# Antibody Fv designs against membrane-anchored ubiquitin-fold protein 6

The target is membrane-anchored ubiquitin-fold protein 6 from Arabidopsis thaliana.

Target sequence: MAGEEDWIELKFRLADGTDIGPSKYNQSMTVSSLKEKLISQWPKDKENTPKTVNDMKLINAGKILENNRTLAESRLPVCELPGMIITMHIVLRLPTLDKKSEKLQNDPPMKNRCVC

Starting Fv, with heavy chain (HC) and light chain (LC) each numbered sequentially: VH: EVQLVESGGGLVQPGGSLRLSCAASGFTIKLFDMNWVRQAPGKGLEWVGEIEDGEPSPTTHYAESVKGRFTISRDDSKNSLYLQMNSLKTEDTAVYYCARISRTIYSGLSDELNKEPWGQGTTVTVSS VL: DIVMTQTPLSLSVTPGQPASISCKSSQSLLSSLGVTALNWVLQKPGQSPQRLIYEASKRDSGVPDRFSGSGSGTDFTLKISRVEAEDVGVYYCMQLLGLLTFGQGTKLEIK

The predicted pose of the binder on its target:
């Protein structure tokens, strides 16, 4: 659990120019956990809902945030002024129209199973 | 500077195996979709397969002509992409390129993320 | 698979004259995100491929403005307003809406 000063205020800009947030997030949160939260709270009026964490990129200052890093570790550009809102861009992968592709955990050889 | 360098090509007999490598520098390979594209002598470009960004289990896609014989993998600690080629056929003879070709739209956000680097290629010859 | 058909397959042009290459896809390349998933790639002799145009009409960084892409849906065109000797090579259209596929290539030569 982090203290109150470990919270940051983030706003997320979509490709259509609309925003999600701003809202406060704990800096100890991982980027992947943040993406899961954004997916679960995805605006209902948007047609291109991301399905997984890997379908979404968070971009700040020209850099893609890495899933396994915390927000604190992601080196967000900090102007430590009170009330500062950090803007991130949400970018989605183009949906694949091809019908034959799929991700199955058990189809690959054992070599790419469970890491960490 | 963003760069891709392929290696591991060579001469191999039909039915043999070969592993190609693609070393990335100037960017973190796991954050991008990566592709293998080949070109048979005197022929056009042919897509071989893709590994999507992400971890721990990135999705892979393959051209029908190589499905079941080729496997794309990534070693994030070495920032490298691999193509394992098994049960090779003479029609697999080609120059093999790795390329950062992404279906994610970065235009308007970052010129660096929007780049599409290609390696210089490595030659595979499958011959008796 | 989305089939990409290029015409012509070979083109011989006098320096300074325009060139035009057509690419047709077997289905619309307009994605649900509103982006047309069509790129043009040039392979100069002895070199690896390089992207010239993305999203049907946007020039890559460093690409001269004599190159222009146009089209929508299933019909696309690459134009070179004044061909130069350095423009020789093979031009491919490729689509990114499905599994990647390339056109057959158009070989551009100087007459």
């Amino acid at each position: 659990m982090a203290g109150e000063e470990d919270w940051i205020e983030l706003k997320f800009r979509l490709a259509d120019g609309t925003d999600i947030g701003p809202s406060k997030y704990n800096q100890s949160m991982t980027v992947s956990s943040l993406k899961e939260k954004l997916i679960s709270q995805w605006p209902k009026d948007k047609e291109n809902t991301p399905k997984t964490v890997n379908d979404m990129k968070l971009i700040n200052a020209g850099k893609i945030l890495e899933n396994n890093r915390t927000l604190a570790e992601s080196r967000l550009p900090v102007c430590e002024l009170p009330g500062m809102i950090i803007t991130m861009h949400i970018v989605l992968r183009l949906p694949t129209l091809d019908k034959k592709s799929e991700k199955l955990q058990n189809d690959p050889p054992m070599k790419n199973r469970c890491v960490c | 500077e963003v760069q891709l360098v392929e290696s591991g090509g060579g001469l191999v007999q039909p039915g043999g195996s070969l592993r190609l490598s693609c070393a990335a520098s100037g960017f973190t390979i796991k954050l991008f979709d990566m592709n293998w594209v080949r070109q048979a002598p005197g022929k056009g470009l042919e897509w071989v397969g893709e590994i999507e960004d992400g971890e721990p289990s990135p999705t892979t896609h393959y051209a029908e002509s190589v499905k079941g014989r080729f496997t794309i993998s990534r070693d994030d600690s070495k920032n490298s992409l691999y193509l394992q080629m098994n049960s090779l056929k003479t029609e697999d003879t080609a120059v093999y390129y790795c390329a950062r070709i992404s279906r994610t739209i970065y235009s308007g956000l970052s010129d660096e993320l929007n780049k599409e680097p290609w390696g210089q290629g490595t030659t595979v010859t499958v011959s008796s | 698979d989305i089939v990409m058909t290029q015409t012509p397959l070979s083109l011989s042009v006098t320096p300074g004259q325009p060139a035009s290459i057509s690419c047709k896809s077997s289905q619309s390349l307009l994605s649900s995100l509103g982006v047309t998933a069509l790129n043009w790639v040039l392979q100069k002799p002895g070199q690896s491929p390089q992207r010239l145009i993305y999203e049907a009409s946007k020039r890559d960084s460093g690409v001269p403005d004599r190159f222009s892409g146009s089209g929508s849906g299933t019909d696309f065109t690459l134009k070179i307003s004044r061909v130069e000797a350095e423009d020789v090579g093979v031009y491919y259209c490729m689509q990114l809406l499905g599994l990647l596929t390339f056109g057959q290539g158009t070989k551009l030569e100087i007459k």

All structures and binding outcomes here are computer predictions, not measurements.

1. HC D53T, in CDR-H2, is predicted to be slightly harmful relative to the starting design. The aspartate forms salt bridges with target K57 and R93. Neutral threonine cannot, and in a shifted pose it lies against target V115 and C116, hydrogen bonding to their backbone. A new salt bridge from HC E50 to target R93 may soften the loss. The starting design remains the current lead.

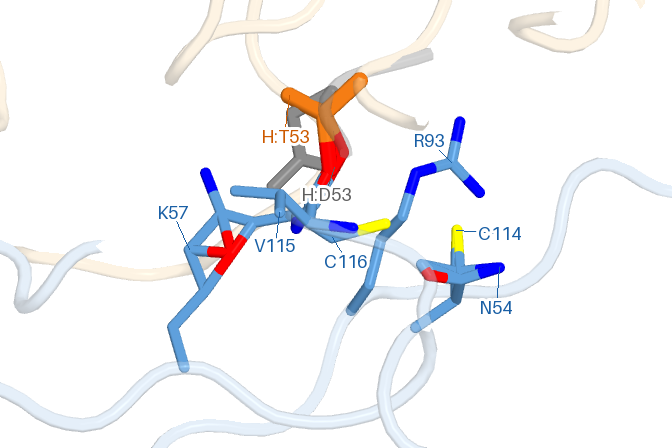
HC D53T with target K57, R93, V115 and C116, showing the old side chain in gray, the new one in orange and target residues in blue. Here and below, any dashes link polar atoms that lie close in one sampled model; some don't hold up in repeat predictions, and the text doesn't count them.

2. Combining HC L31N in CDR-H1 with HC R103K in CDR-H3 is expected to reduce affinity. The leucine rests on target I64 and E66, whereas asparagine keeps only I64. Lysine preserves the backbone hydrogen bond to target L94 and adds a hydrogen bond to target T96. HC F32, I105 and L113 lose their packing on target I64, L94 and I59, respectively. Poorer nonpolar packing is a plausible cause, though neither swap can be blamed alone. Both are dropped.

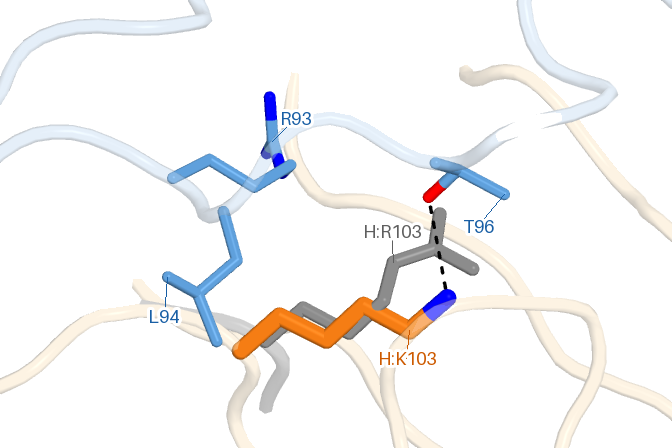
HC R103K with target R93, L94 and T96.

3. HC Y106K, in CDR-H3, is predicted to be tolerated, with little net change. The tyrosine covers target I59 and I64, while the charged lysine finds no lasting partner. As the pose moves, HC E50 replaces HC D53 in a salt bridge with target R93, and the HC L31 backbone hydrogen bonds to target K57. These gains may offset the missing ring. The current lead keeps its tyrosine.

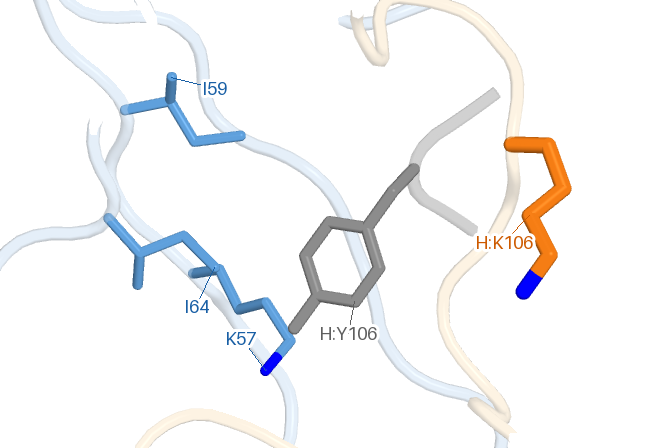
HC Y106K with target K57, I59 and I64.

4. The design carrying HC S57W in CDR-H2 and HC L113Q in CDR-H3 is expected to be a much weaker binder. The serine has no stable contact, and tryptophan only grazes target Q105. Polar glutamine gives up the leucine's hold on target I59 and I64. The binder also shifts, breaking the HC K30 salt bridge to target E66 and the HC R103 backbone bond to target L94. Either added bulk or lost hydrophobic contact could be responsible, and neither swap is kept.

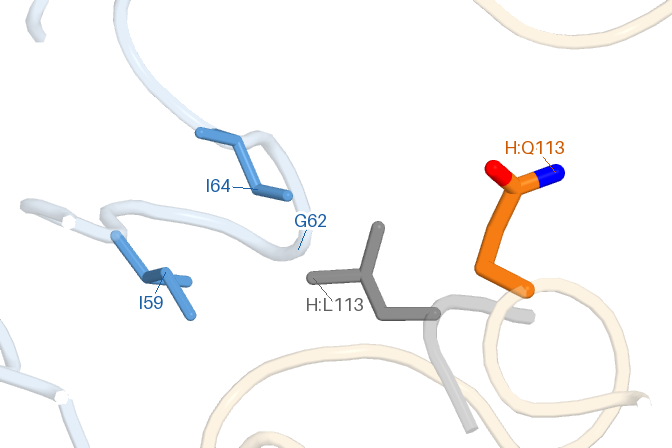
HC L113Q with target I59, G62 and I64.

5. LC L99D, in CDR-L3, is predicted to be slightly helpful. The leucine sits against target D98, while the aspartate, in a shifted pose, has no consistent contact. The contacts do not explain the gain. This design becomes the current lead.

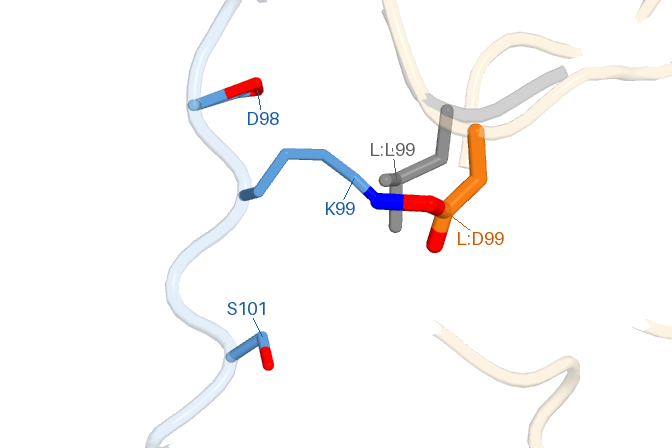
LC L99D with target D98, K99 and S101.

6. HC K30S, in CDR-H1, is predicted to be damaging. Lysine pairs with acidic target E66, but the short, neutral serine only brushes target I64. The pose changes, separating HC F32 from target I64 and breaking the HC D53 salt bridge to target R93. This suggests that the lysine helps position the surrounding loops, and the current lead retains it.

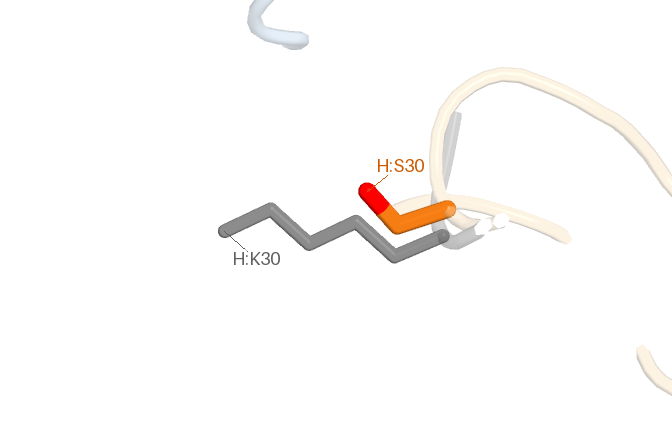
HC K30S, with the old binder overlaid on the new pose and no target residue near enough to draw.

7. Together, HC R103T and HC Y106N in CDR-H3 are expected to reduce affinity sharply. Threonine keeps the backbone bond to target L94 and trades packing on target T96 for a hydrogen bond to target R93. Asparagine loses the tyrosine's contact with target I59 and I64. The backbone bond between LC L97 and target L97 also disappears. Since design 3 tolerates losing the tyrosine, the swap at HC 103 is a suspect, but this pair does not isolate it. Both are set aside.

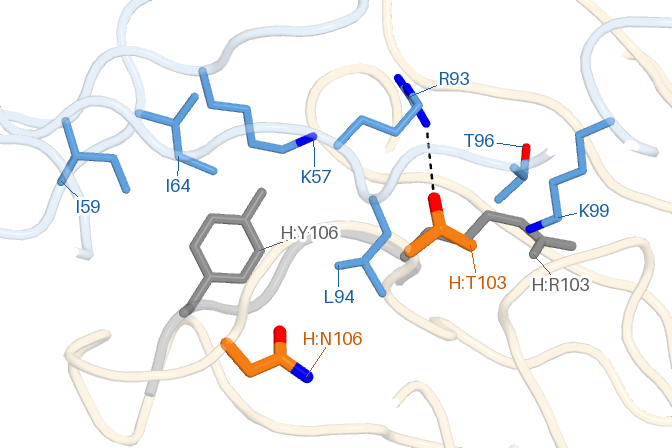
HC R103T and HC Y106N with target I59, I64, R93, L94 and T96.

8. HC R103D on its own is predicted to be harmful. Aspartate retains the backbone bond to target L94 and forms salt bridges with target R93 and K100, an apparently good match for this basic stretch. However, the arginine's packing on target T96 goes, LC L33 leaves target P95, and LC L97 loses its packing and backbone bond with target L97. The new charge pairs seem not to repay these losses, so the current lead stands.

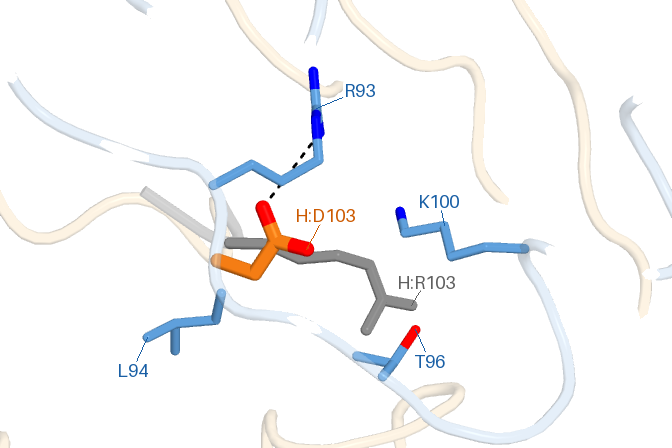
HC R103D with target R93, L94, T96 and K100.

9. LC S32I, in CDR-L1, is predicted to be harmless but no real help. Both residues hydrogen bond to target N48 through their backbone, which may be why the side chain can change. Isoleucine adds packing against target N48 and P95, and the pose shifts, without a net benefit. The swap is not carried forward.

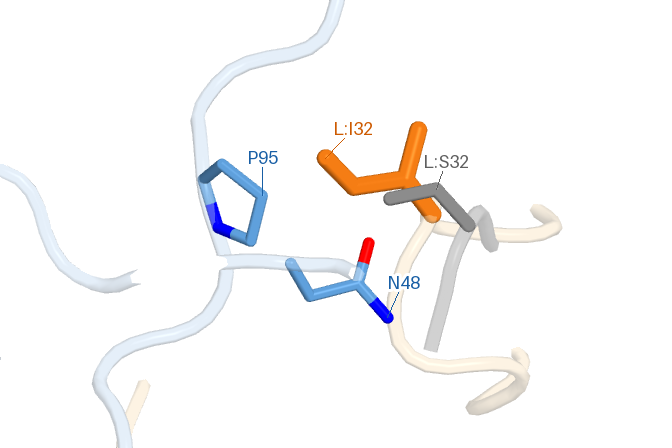
LC S32I with target N48 and P95.

10. Pairing HC R103K with HC L113M in CDR-H3 is predicted to be severely damaging. Both swaps look conservative: lysine keeps the backbone bond to target L94, and methionine still covers target I59 and I64 while also reaching G62. Packing on target T96 is lost, as is the LC L97 backbone bond to target L97, echoing designs 7 and 8. Those losses may contribute, but the contacts do not account for so large a drop. The current lead is unchanged.

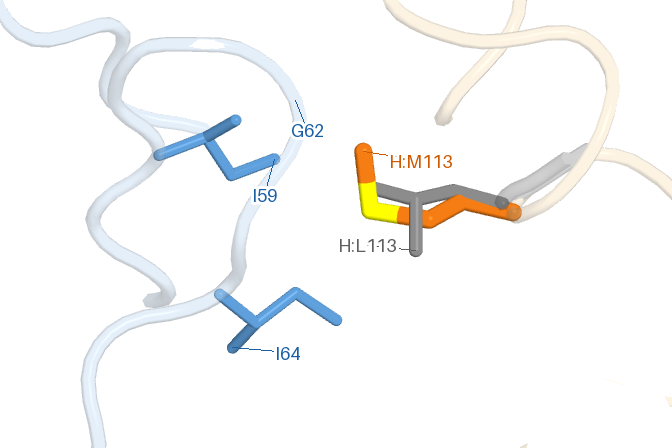
HC L113M with target I59, G62 and I64.

11. LC G98S, in CDR-L3, is expected to leave affinity about where it is. Glycine only skims target L97, whereas serine packs against it. Elsewhere, HC I105 loses contact with target L94, and like charges approach each other, HC E55 near target E66 and HC K67 near target K103. These effects may cancel out. The glycine stays.

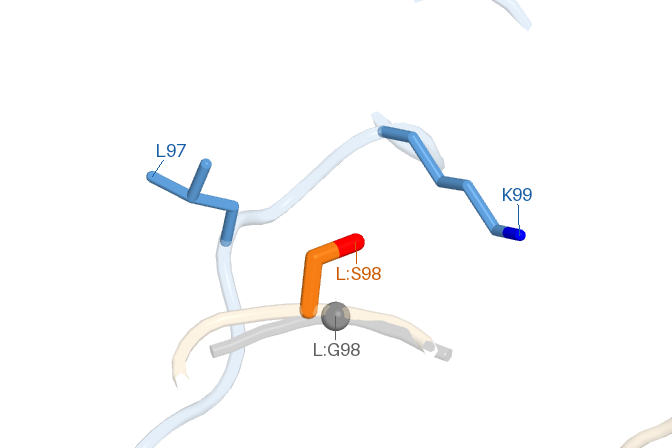
LC G98S with target L97 and K99.

12. With HC K30N in CDR-H1 and HC L113A in CDR-H3, the design is expected to be a weaker binder. Asparagine forfeits the salt bridge to target E66 and makes only glancing contact with target G62 and I64. Alanine appears too short to reach target I59 and I64 as leucine does, and the pose shifts. The result agrees with designs 4 and 6, although each swap's share is unknown. Neither is adopted.

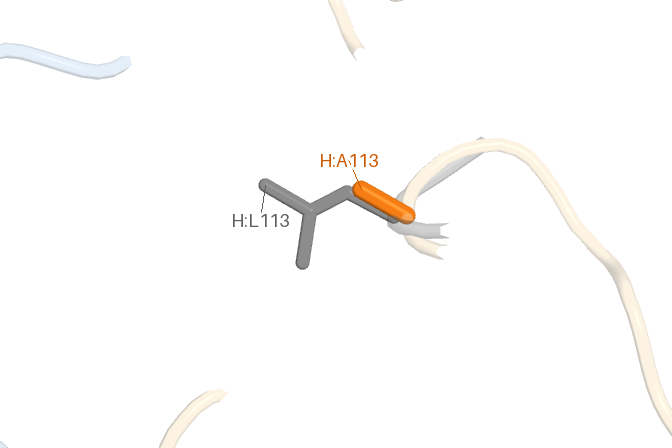
HC L113A, with the old binder overlaid on the new pose and no target residue near enough to draw.

13. HC T104F, in CDR-H3, is expected to enhance affinity. Threonine touches only target V91. Phenylalanine keeps that contact and extends across target D55, M56, K57, L92 and R93. The broad ring probably fills space over these strands and their adjoining loops, where even lysine and arginine offer nonpolar stems to pack against. HC Y106 also gains contact with target K57, and HC S110 with target G62. This design, which still carries LC D99, becomes the current lead.

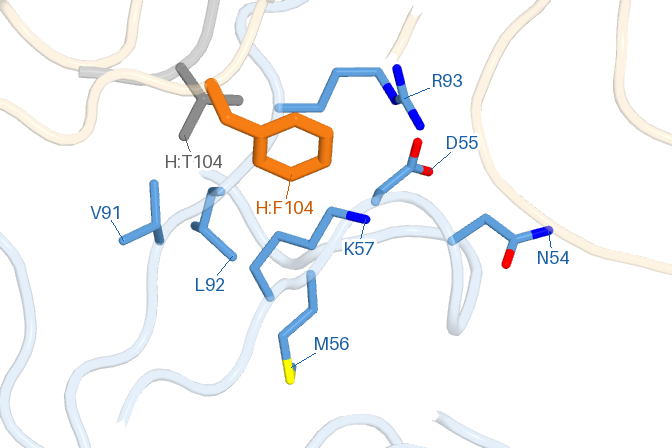
HC T104F with target D55, M56, K57, V91, L92 and R93.

14. LC D99T, in CDR-L3, is predicted to be tolerated, with no clear gain. Neither aspartate nor threonine holds a stable contact with the target, which suggests that the negative charge here is dispensable. The current lead keeps the aspartate.

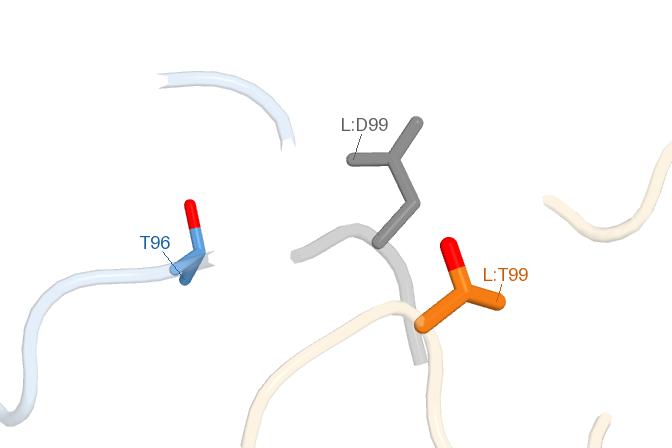
LC D99T with target T96.

15. HC P56G in CDR-H2, together with LC D99L in CDR-L3, is predicted to be slightly advantageous. Neither outgoing residue has a lasting contact, and the replacements hardly reach the target, glycine at N54 and leucine at K99. The neighboring HC E55, however, now packs against target E66 and N67 and hydrogen bonds to the backbone of the latter. Replacing rigid proline with glycine may let that loop settle closer, though the two swaps are not separated. Both are kept.

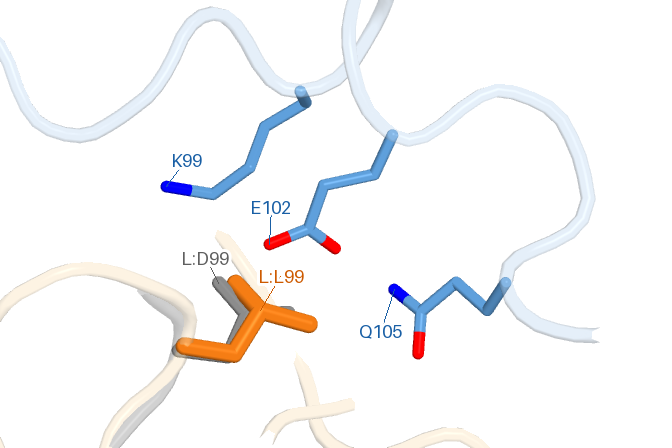
LC D99L, with the old binder overlaid on the new pose, beside target K99, E102 and Q105.

Design 15 is the best overall and is expected to be a much stronger binder than the start. It differs only by HC P56G and HC T104F, since LC 99 returns to leucine.

Final sequence: VH: EVQLVESGGGLVQPGGSLRLSCAASGFTIKLFDMNWVRQAPGKGLEWVGEIEDGEGSPTTHYAESVKGRFTISRDDSKNSLYLQMNSLKTEDTAVYYCARISRFIYSGLSDELNKEPWGQGTTVTVSS VL: DIVMTQTPLSLSVTPGQPASISCKSSQSLLSSLGVTALNWVLQKPGQSPQRLIYEASKRDSGVPDRFSGSGSGTDFTLKISRVEAEDVGVYYCMQLLGLLTFGQGTKLEIK

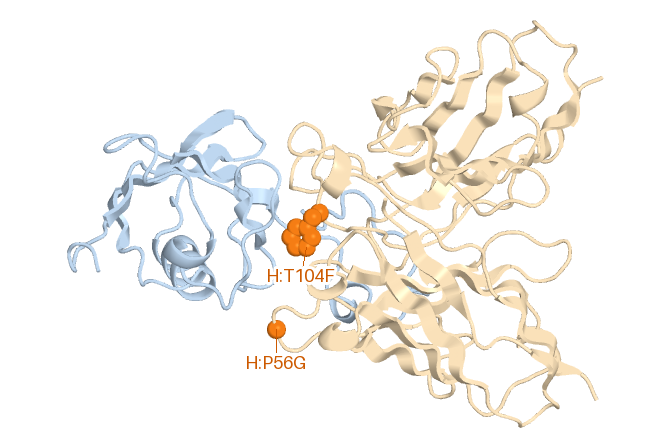
The final complex, with the target in pale blue, the binder in pale orange and the side chains that differ from the start as orange spheres.

The predictions favor a nonpolar core bordered by matched charges. The clearest gain is an aromatic ring at HC 104, lying over target K57 and V91. HC L31, F32, Y106 and L113 cover the target's I59 and I64 patch, while HC I105 and LC L33 meet target L94. The tyrosine appears replaceable, but leucine is the safest choice at HC 113, although that position is only changed in paired swaps. Around this core, the models favor a positive side chain at HC 30 for target E66 and an acidic one at HC 53 for target K57 and R93.

Arginine is preferred at HC 103, where every design with a replacement fares worse despite keeping the backbone bond to target L94. Flexibility at HC 56 may help, while LC 32, 98 and 99 show little preference among the residues tried. The predictions argue against removing the HC K30 salt bridge, thinning the nonpolar packing, or adding charge pairs at the expense of light-chain contacts with target P95 and L97.